Q: What is the target, and where does the binder sit on it?

A: It is a protein from an unclassified Mesorhizobium with a lysozyme inhibitor LprI-like N-terminal domain, and the sequence may cover just one domain. The site spans helices and neighboring loops, mixing acidic, polar and hydrophobic side chains. All structures and binding changes here are computed, not measured.

Q: The binder is an 87-residue minibinder, and these are the starting sequences.

Target: MRLLFVSASLAVMAAASTAQAQECDRNDDSQQMMNICAGEDYQAADAKLNQAYKDLIGRNDDKGRKLLQVAQRAWIAFRDTECAYTTTDSEGGSIHPMEVSQCLTELTDQRIKQLTAGANCREGDASCASPDEDGDLNNELQ

Binder: DDDSDEEILKKFEKYQKFLEDLLKEIKKKGGSEKLLERVEEVLENLKEMKKRFKKRPYTRLQKRIIRKIQASLKQRGQRILRKFKKE

Structure prediction before any mutation:
């Protein structure tokens, strides 16, 4: 009576065996695997956004942090509802999860640029590229 | 970042022809049922996307997503072709 007691963690092991997620295999040609890989691409973009957001929050005072938090929550709501709308036509199709993940990734990549643009986008450059090295301004004045 | 309807339609036609030719070749040479099923799935998804694209105007964001998916389905077809050549 009871072996069961220490083995009461059995439920934990059973949950672990059923929770094993399939990893992205980019050589697998099934649509199901392409959906999984697009989901991983989104998770990577989301992680980069979270880092960009953390960095920007840290550069703000209390008022700026609160305003940015409200803006970010509104942006998340926009991202989710916009991608639900833009992928409506593929609902029920095998490709739909991939379309959703790629939409989320695209908007997330755009948001990363917005949250980092103040550090790097200065001169009205439409591409919003990072400033190049300054170079030697004394040479330019000759 | 060219999202013109003409360019998107050209890619649908180009990739559909590639996949249709691949399907014919696999059938002709007796390729595995797995490869046939994969090509048929890609071709079906591509043709459905093209049908949707021609039905109504899409936003710039929708077009950007379509171009990404076109590229992904083309690359999938290319992987299937490589596997077929090794059979």
């Amino acid at each position: 009576m009871r072996l069961l007691f220490v083995s009461a963690s059995l439920a934990v092991m059973a949950a672990a065996s059923t929770a094993q997620a399939q990893e992205c295999d980019r050589n697998d040609d099934s649509q199901q695997m392409m959906n999984i890989c697009a989901g991983e691409d989104y998770q990577a973009a989301d992680a980069k956004l979270n880092q960009a957001y953390k960095d920007l929050i840290g550069r703000n005072d209390d008022k700026g942090r609160k305003l940015l938090q409200v803006a970010q929550r509104a942006w998340i709501a926009f991202r989710d509802t916009e991608c639900a709308y833009t992928t409506t036509d593929s609902e029920g199709g095998s490709i739909h999860p991939m379309e959703v993940s790629q939409c989320l990734t695209e908007l997330t990549d755009q948001r990363i640029k917005q949250l980092t643009a103040g550090a790097n986008c200065r001169e009205g450059d439409a591409s919003c590229a990072s400033p190049d090295e300054d170079g030697d301004l004394n040479n330019e004045l000759q | 970042d060219d999202d013109s309807d003409e360019e998107i339609l050209k890619k649908f036609e180009k990739y559909q022809k590639f996949l249709e030719d691949l399907l014919k070749e696999i059938k002709k040479k007796g390729g595995s049922e797995k490869l046939l099923e994969r090509v048929e799935e890609v071709l079906e998804n591509l043709k459905e996307m093209k049908k949707r694209f021609k039905k109504r105007p899409y936003t710039r964001l929708q077009k950007r997503i379509i171009r990404k998916i076109q590229a992904s389905l083309k690359q999938r077809g290319q992987r299937i072709l490589r596997k077929f050549k090794k059979e």

Each design makes one substitution in the parent, the best binder so far. What happens with Ile65→Gln, in the binder's third helix, where isoleucine rests against the target's Cys103?

A: Predicted affinity falls, and the parent stays. No reliable pose emerges, so the new contacts are unknown. A polar amide may be a poor replacement for a hydrocarbon here.

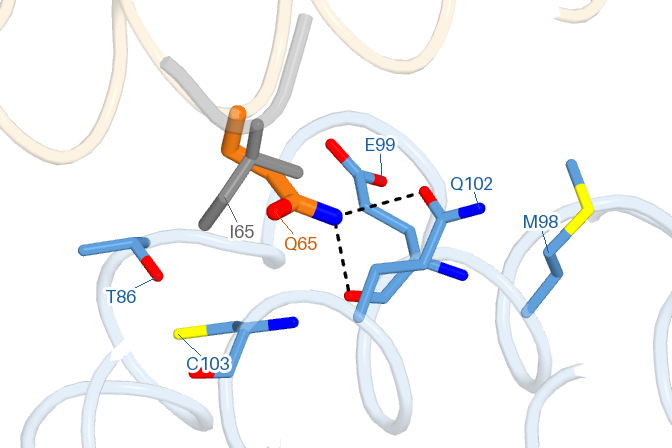
Ile65→Gln near the target's Met98, Glu99 and Cys103, with the old side chain gray, the new one orange and target residues blue. Throughout, dashed lines are the polar contacts of just the one model drawn; the text counts only contacts that most of the models share.

Q: Further along that helix, Lys83 hydrogen-bonds to the target's Asn27 backbone and forms a salt bridge with its Asp29. What about Lys83→Tyr?

A: Predicted affinity holds about level, so the parent stays. Tyrosine only grazes those residues, and binder Arg79 loses its own bridge to Asp29. Binder Arg38 gains one, which may compensate.

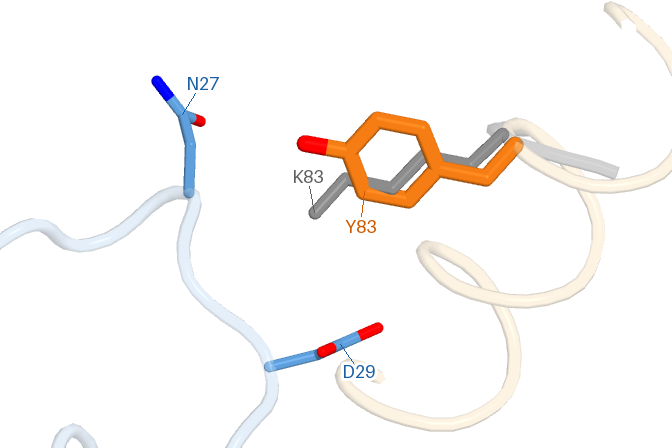
Lys83→Tyr beside the target's Asn27 and Asp29.

Q: Leu73, also in the third helix, lies against the target's Ile95. What does Leu73→Phe do?

A: Predicted affinity rises sharply, and this design becomes the parent. The ring makes only light contact with the target's Gln31, Ile95 and Met98, so the contacts don't explain the gain. A larger hydrophobic group may fill the space better.

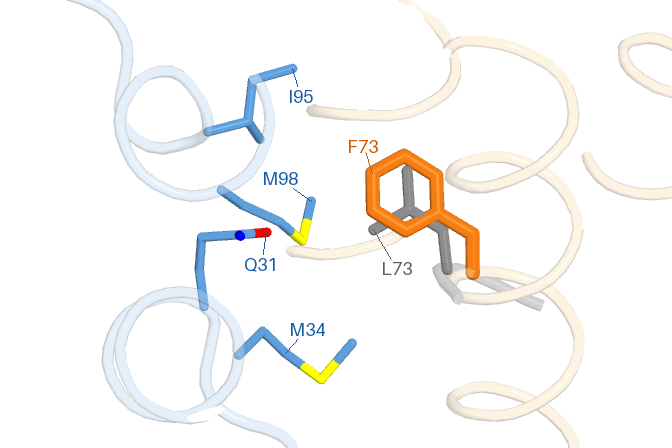
Leu73→Phe among the target's Gln31, Met34, Ile95 and Met98.

Q: In the second helix, Asn45 hydrogen-bonds to the target's Gln31 and Ser94 and touches its Ile95. How does Asn45→Ser fare?

A: It lowers predicted affinity and is dropped. Serine scarcely reaches Gln31 and Ser94. It is polar too, but probably too short to link them as the amide does.

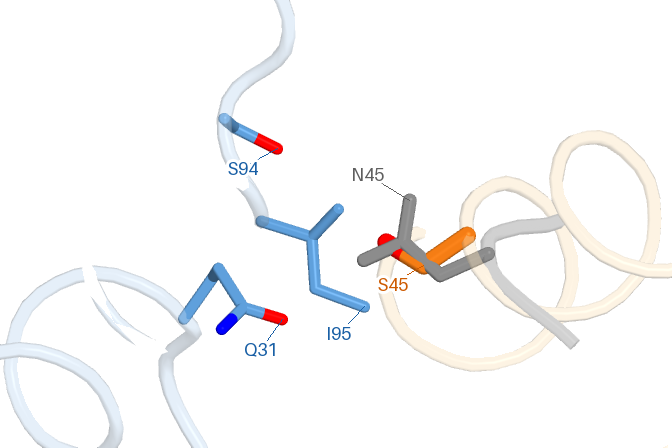
Asn45→Ser with the target's Gln31, Ser94 and Ile95.

Q: Lys83 still bonds to the target's Asn27 backbone and Asp29. What about Lys83→Gln?

A: Predicted affinity falls, and lysine stays. Glutamine keeps no lasting contact with the target. Lost charge cannot be the whole story, since tyrosine is tolerated in the earlier parent. Keeping some contact with this loop may be what matters.

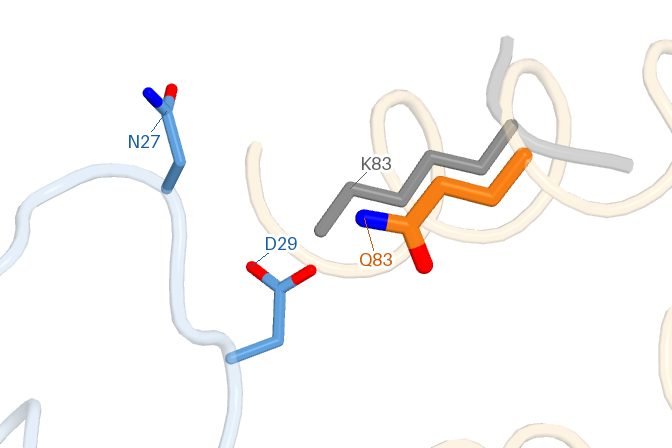
Lys83→Gln near the target's Asn27 and Asp29.

Q: A turn earlier, Arg79 hydrogen-bonds to the target's Arg26 backbone and pairs with its Asp29. What follows from Arg79→Tyr?

A: A steep fall in predicted affinity, so arginine stays. Tyrosine touches the target's Asn27 and Asp29 and bonds to the Asn27 backbone, while binder Lys83 loses its bond there. A neutral ring apparently cannot replace a flexible, positive side chain beside this acidic loop.

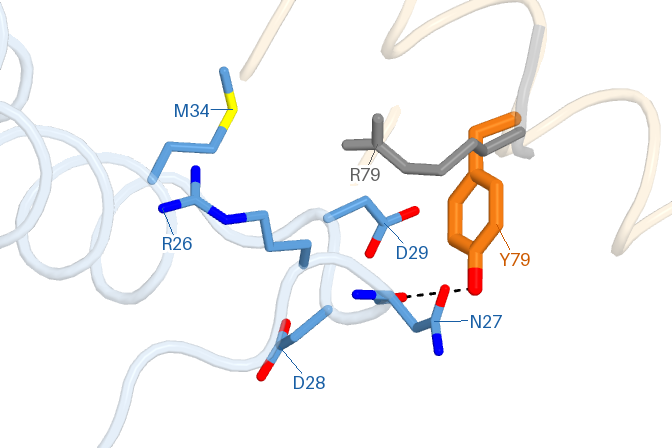
Arg79→Tyr beside the target's Arg26, Asn27 and Asp29.

Q: Its neighbor Ile80 sits against the target's Asp29. What about Ile80→Tyr?

A: Predicted affinity drops a long way, and the parent is unchanged. Tyrosine keeps that contact and adds a hydrogen bond to the Asp29 backbone, but binder Lys83 again loses its bond to the target's Asn27. The bulky ring may disturb the fit around the loop.

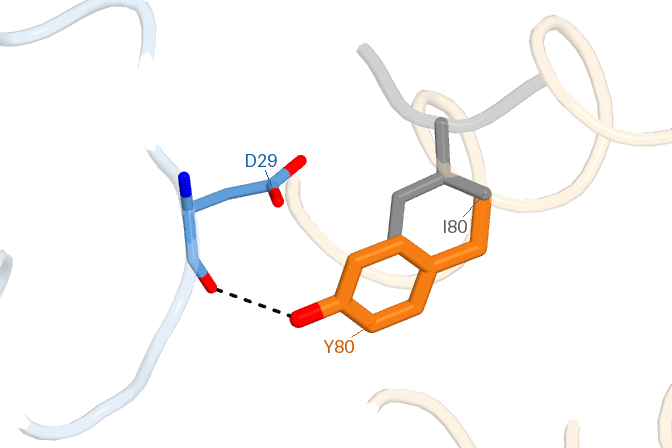
Ile80→Tyr next to the target's Asp29.

Q: Met49, in the second helix, only brushes the target's Ile95 and Glu99. What does Met49→Asn do?

A: Predicted affinity falls heavily, so methionine stays. Asparagine brushes the same residues, but binder Arg52 loses its salt bridge to the target's Glu99, and binder Arg76 loses packing against its Asp29. Methionine may support the surrounding structure in a way a short polar residue cannot.

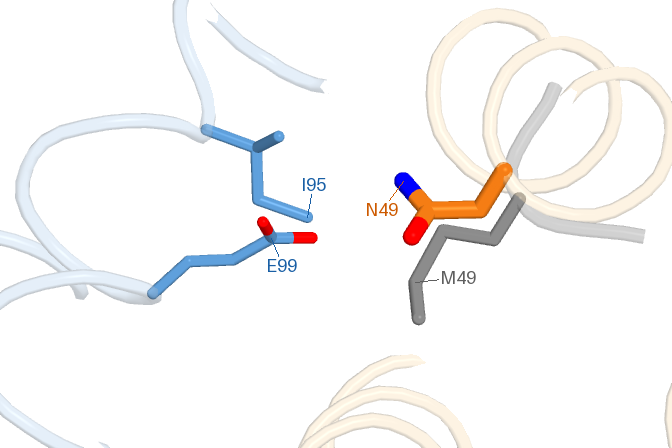
Met49→Asn near the target's Ile95 and Glu99.

Q: Ile69, in the third helix, nestles against the target's Met98 and Glu99. How about Ile69→Leu?

A: Predicted affinity goes down, and isoleucine stays. Leucine keeps both contacts and reaches the target's Gln102, to which binder Ser72 now hydrogen-bonds. These additions don't explain a loss, though isoleucine's branching near the backbone may simply fit better.

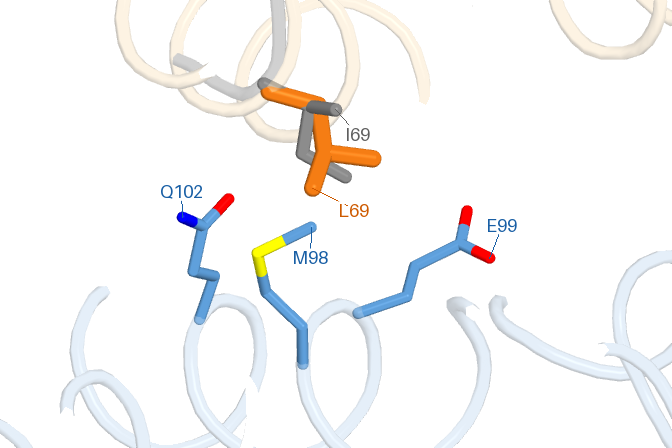
Ile69→Leu against the target's Met98, Glu99 and Gln102.

Q: Arg38, in the second helix, leans on the target's Asp29 and Ser30. What happens with Arg38→Asn?

A: Predicted affinity rises, making this the new parent. Asparagine touches just Asp29, and elsewhere the binder's Arg52 loses its bridge to the target's Glu99 and its Ile69 loses contact with the target's Met98. The contacts don't account for the gain. Arginine has no salt bridge here in the parent, so a shorter residue may give up little.

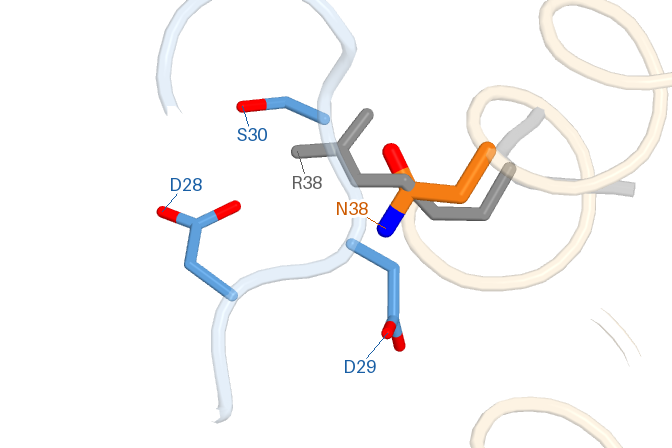
Arg38→Asn beside the target's Asp28, Asp29 and Ser30.

Q: Arg64, early in the third helix, lies against the target's Glu106 in a salt bridge. What about Arg64→Lys?

A: Predicted affinity is essentially unchanged, and the parent keeps arginine. Lysine preserves both the packing and the bridge, suggesting that either positive side chain serves.

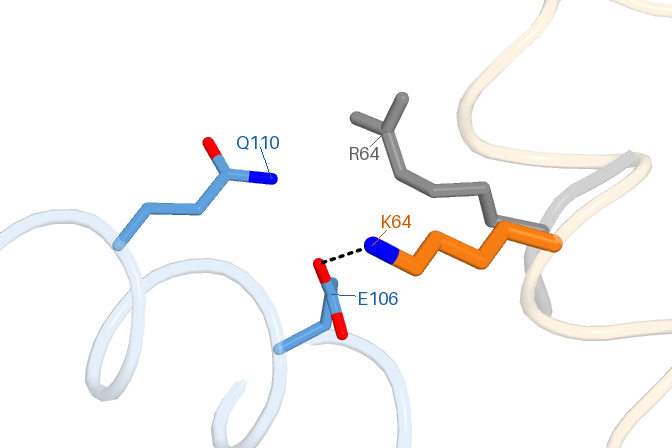
Arg64→Lys with the target's Glu106 and Gln110.

Q: In the loop before that helix, Tyr58 hydrogen-bonds to the target's Asp89. What does Tyr58→Phe do?

A: Predicted affinity declines, so tyrosine stays. Phenylalanine has no consistent target contact. It lacks only the hydroxyl, which points to that hydrogen bond as tyrosine's contribution.

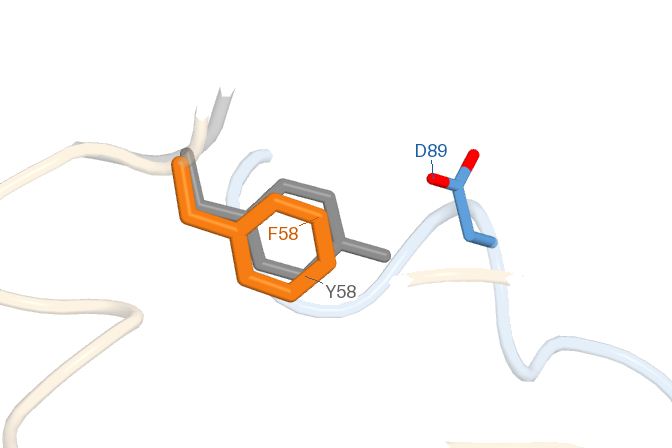
Tyr58→Phe near the target's Asp89.

Q: Ser72, in the third helix, just skims the target's Met34 and Met98. How does Ser72→Asn fare?

A: Predicted affinity rises, and this design takes over as parent. Asparagine settles against Met98. Binder Ile69 regains that same residue, binder Arg52 recovers its bridge to the target's Glu99, and binder Arg79 presses against the target's Asp29. The longer side chain probably closes a small gap.

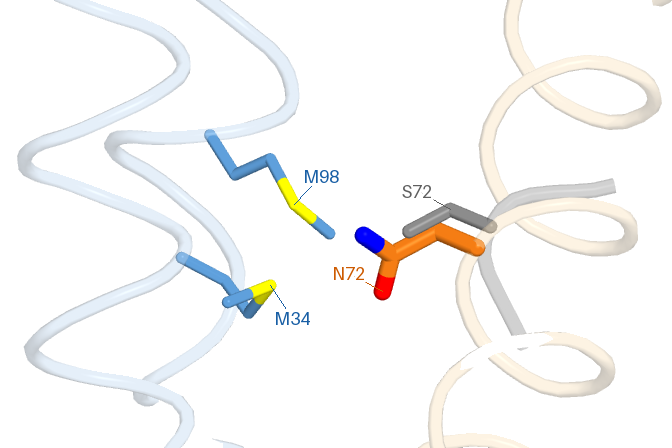
Ser72→Asn beside the target's Met34 and Met98.

Q: Ile65 still rests on the target's Cys103. What about Ile65→Arg?

A: Predicted affinity plunges, and the parent stays. Arginine touches the target's Thr86 and Cys103 and forms a salt bridge with its Glu106, but the pose shifts. Binder Glu41 and Asn45 lose their hydrogen bonds to the target's Gln31 and gain bonds to its Ser94. This spot seems to suit a compact hydrophobic residue, even with an acid in reach.

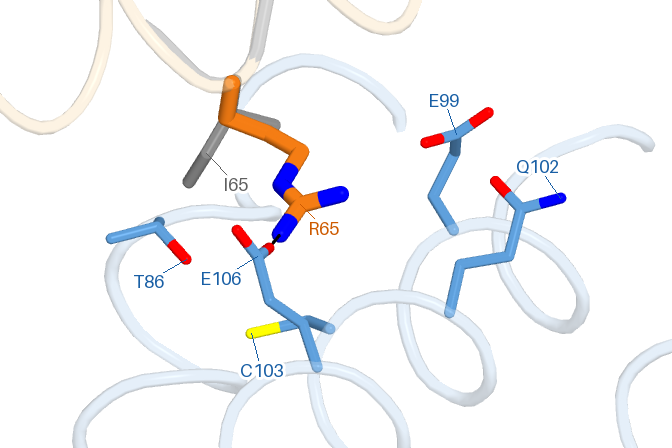
Ile65→Arg near the target's Thr86, Cys103 and Glu106, with the old binder overlaid on the new pose.

Q: Arg79 now packs against the target's Asp29 as well as pairing with it, and still bonds to the target's Arg26 backbone. What does Arg79→Trp do?

A: It brings a large fall in predicted affinity and is dropped. The pose is too uncertain to assign contacts. Together with tyrosine, it suggests that aromatic bulk cannot stand in for arginine's charge and reach.

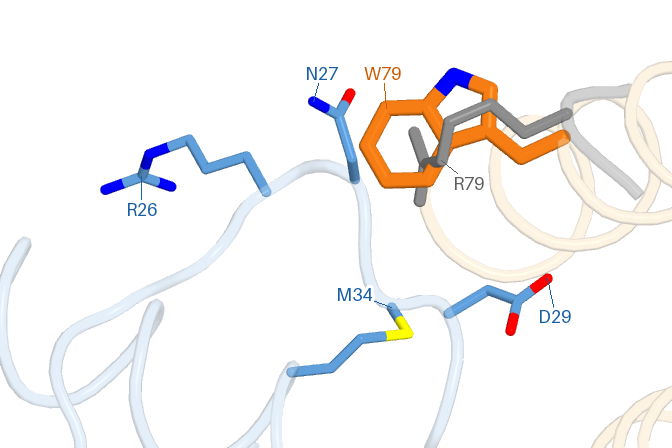
Arg79→Trp near the target's Arg26, Asn27, Asp29 and Met34.

Q: What happens with Ile65→Gln in the present parent, where isoleucine still meets the target's Cys103?

A: Predicted affinity falls steeply, and isoleucine stays. This time there is a pose: glutamine touches Cys103 and hydrogen-bonds to the target's Glu106. However, binder Asn45 loses its bond to the target's Gln31, and binder Arg52 its bridge to the target's Glu99. As with arginine, a new polar contact apparently fails to repay the lost hydrophobic fit.

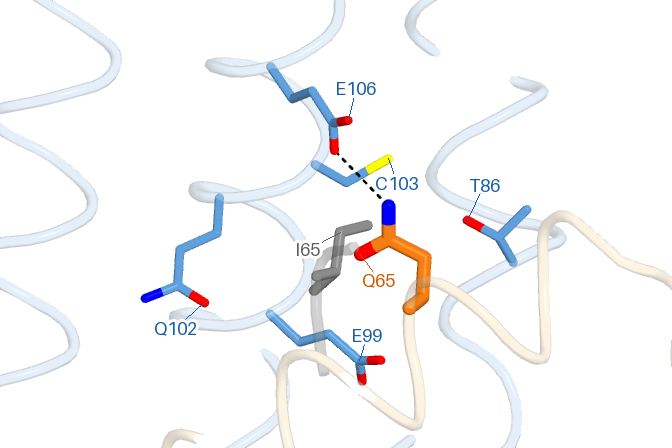
Ile65→Gln among the target's Thr86, Cys103 and Glu106.

Q: Which design is best overall?

A: The one carrying Leu73→Phe, Arg38→Asn and Ser72→Asn. Its predicted affinity is far above the starting binder's, and its interface is modelled with confidence.

Its sequence: DDDSDEEILKKFEKYQKFLEDLLKEIKKKGGSEKLLENVEEVLENLKEMKKRFKKRPYTRLQKRIIRKIQANFKQRGQRILRKFKKE

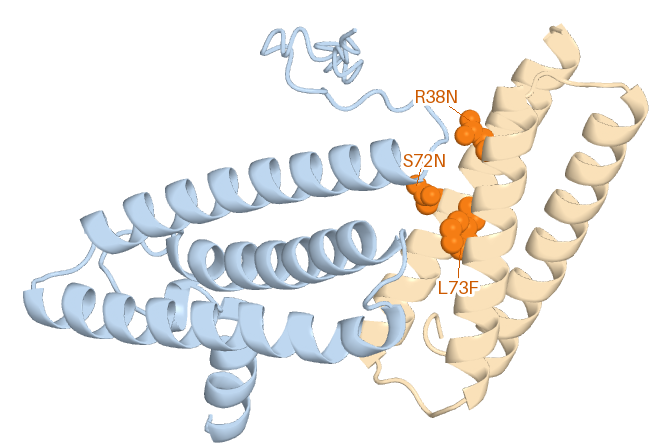
The whole final complex, with the target pale blue, the binder pale orange and the side chains that differ from the start as orange spheres.

Q: What does this target want from a binder?

A: The predictions favor a hydrophobic center: binder Ile65 on the target's Cys103, Ile69 on its Met98 and Glu99, and Phe73 by its Ile95, with Met49 nearby. Asparagine is preferred to serine at binder positions 45 and 72, and to arginine at 38.

Around that center, they favor positive charges and hydrogen-bond donors facing the target's acids. Its Asp29 loop suits binder Arg79 and a compact Ile80, with lysine or possibly tyrosine at 83. Its Asp89 suits the hydroxyl of binder Tyr58, and its Glu106 accepts arginine or lysine at binder position 64. The binder's Arg52, Arg56, Lys68 and Arg76 also make polar contacts, though no substitution tests them.

The predictions disfavor polar replacements at binder positions 49 and 65, aromatic rings at 79 and 80, leucine at 69 and glutamine at 83. Above all, they warn against gaining a hydrogen bond or salt bridge at the cost of the surrounding fit.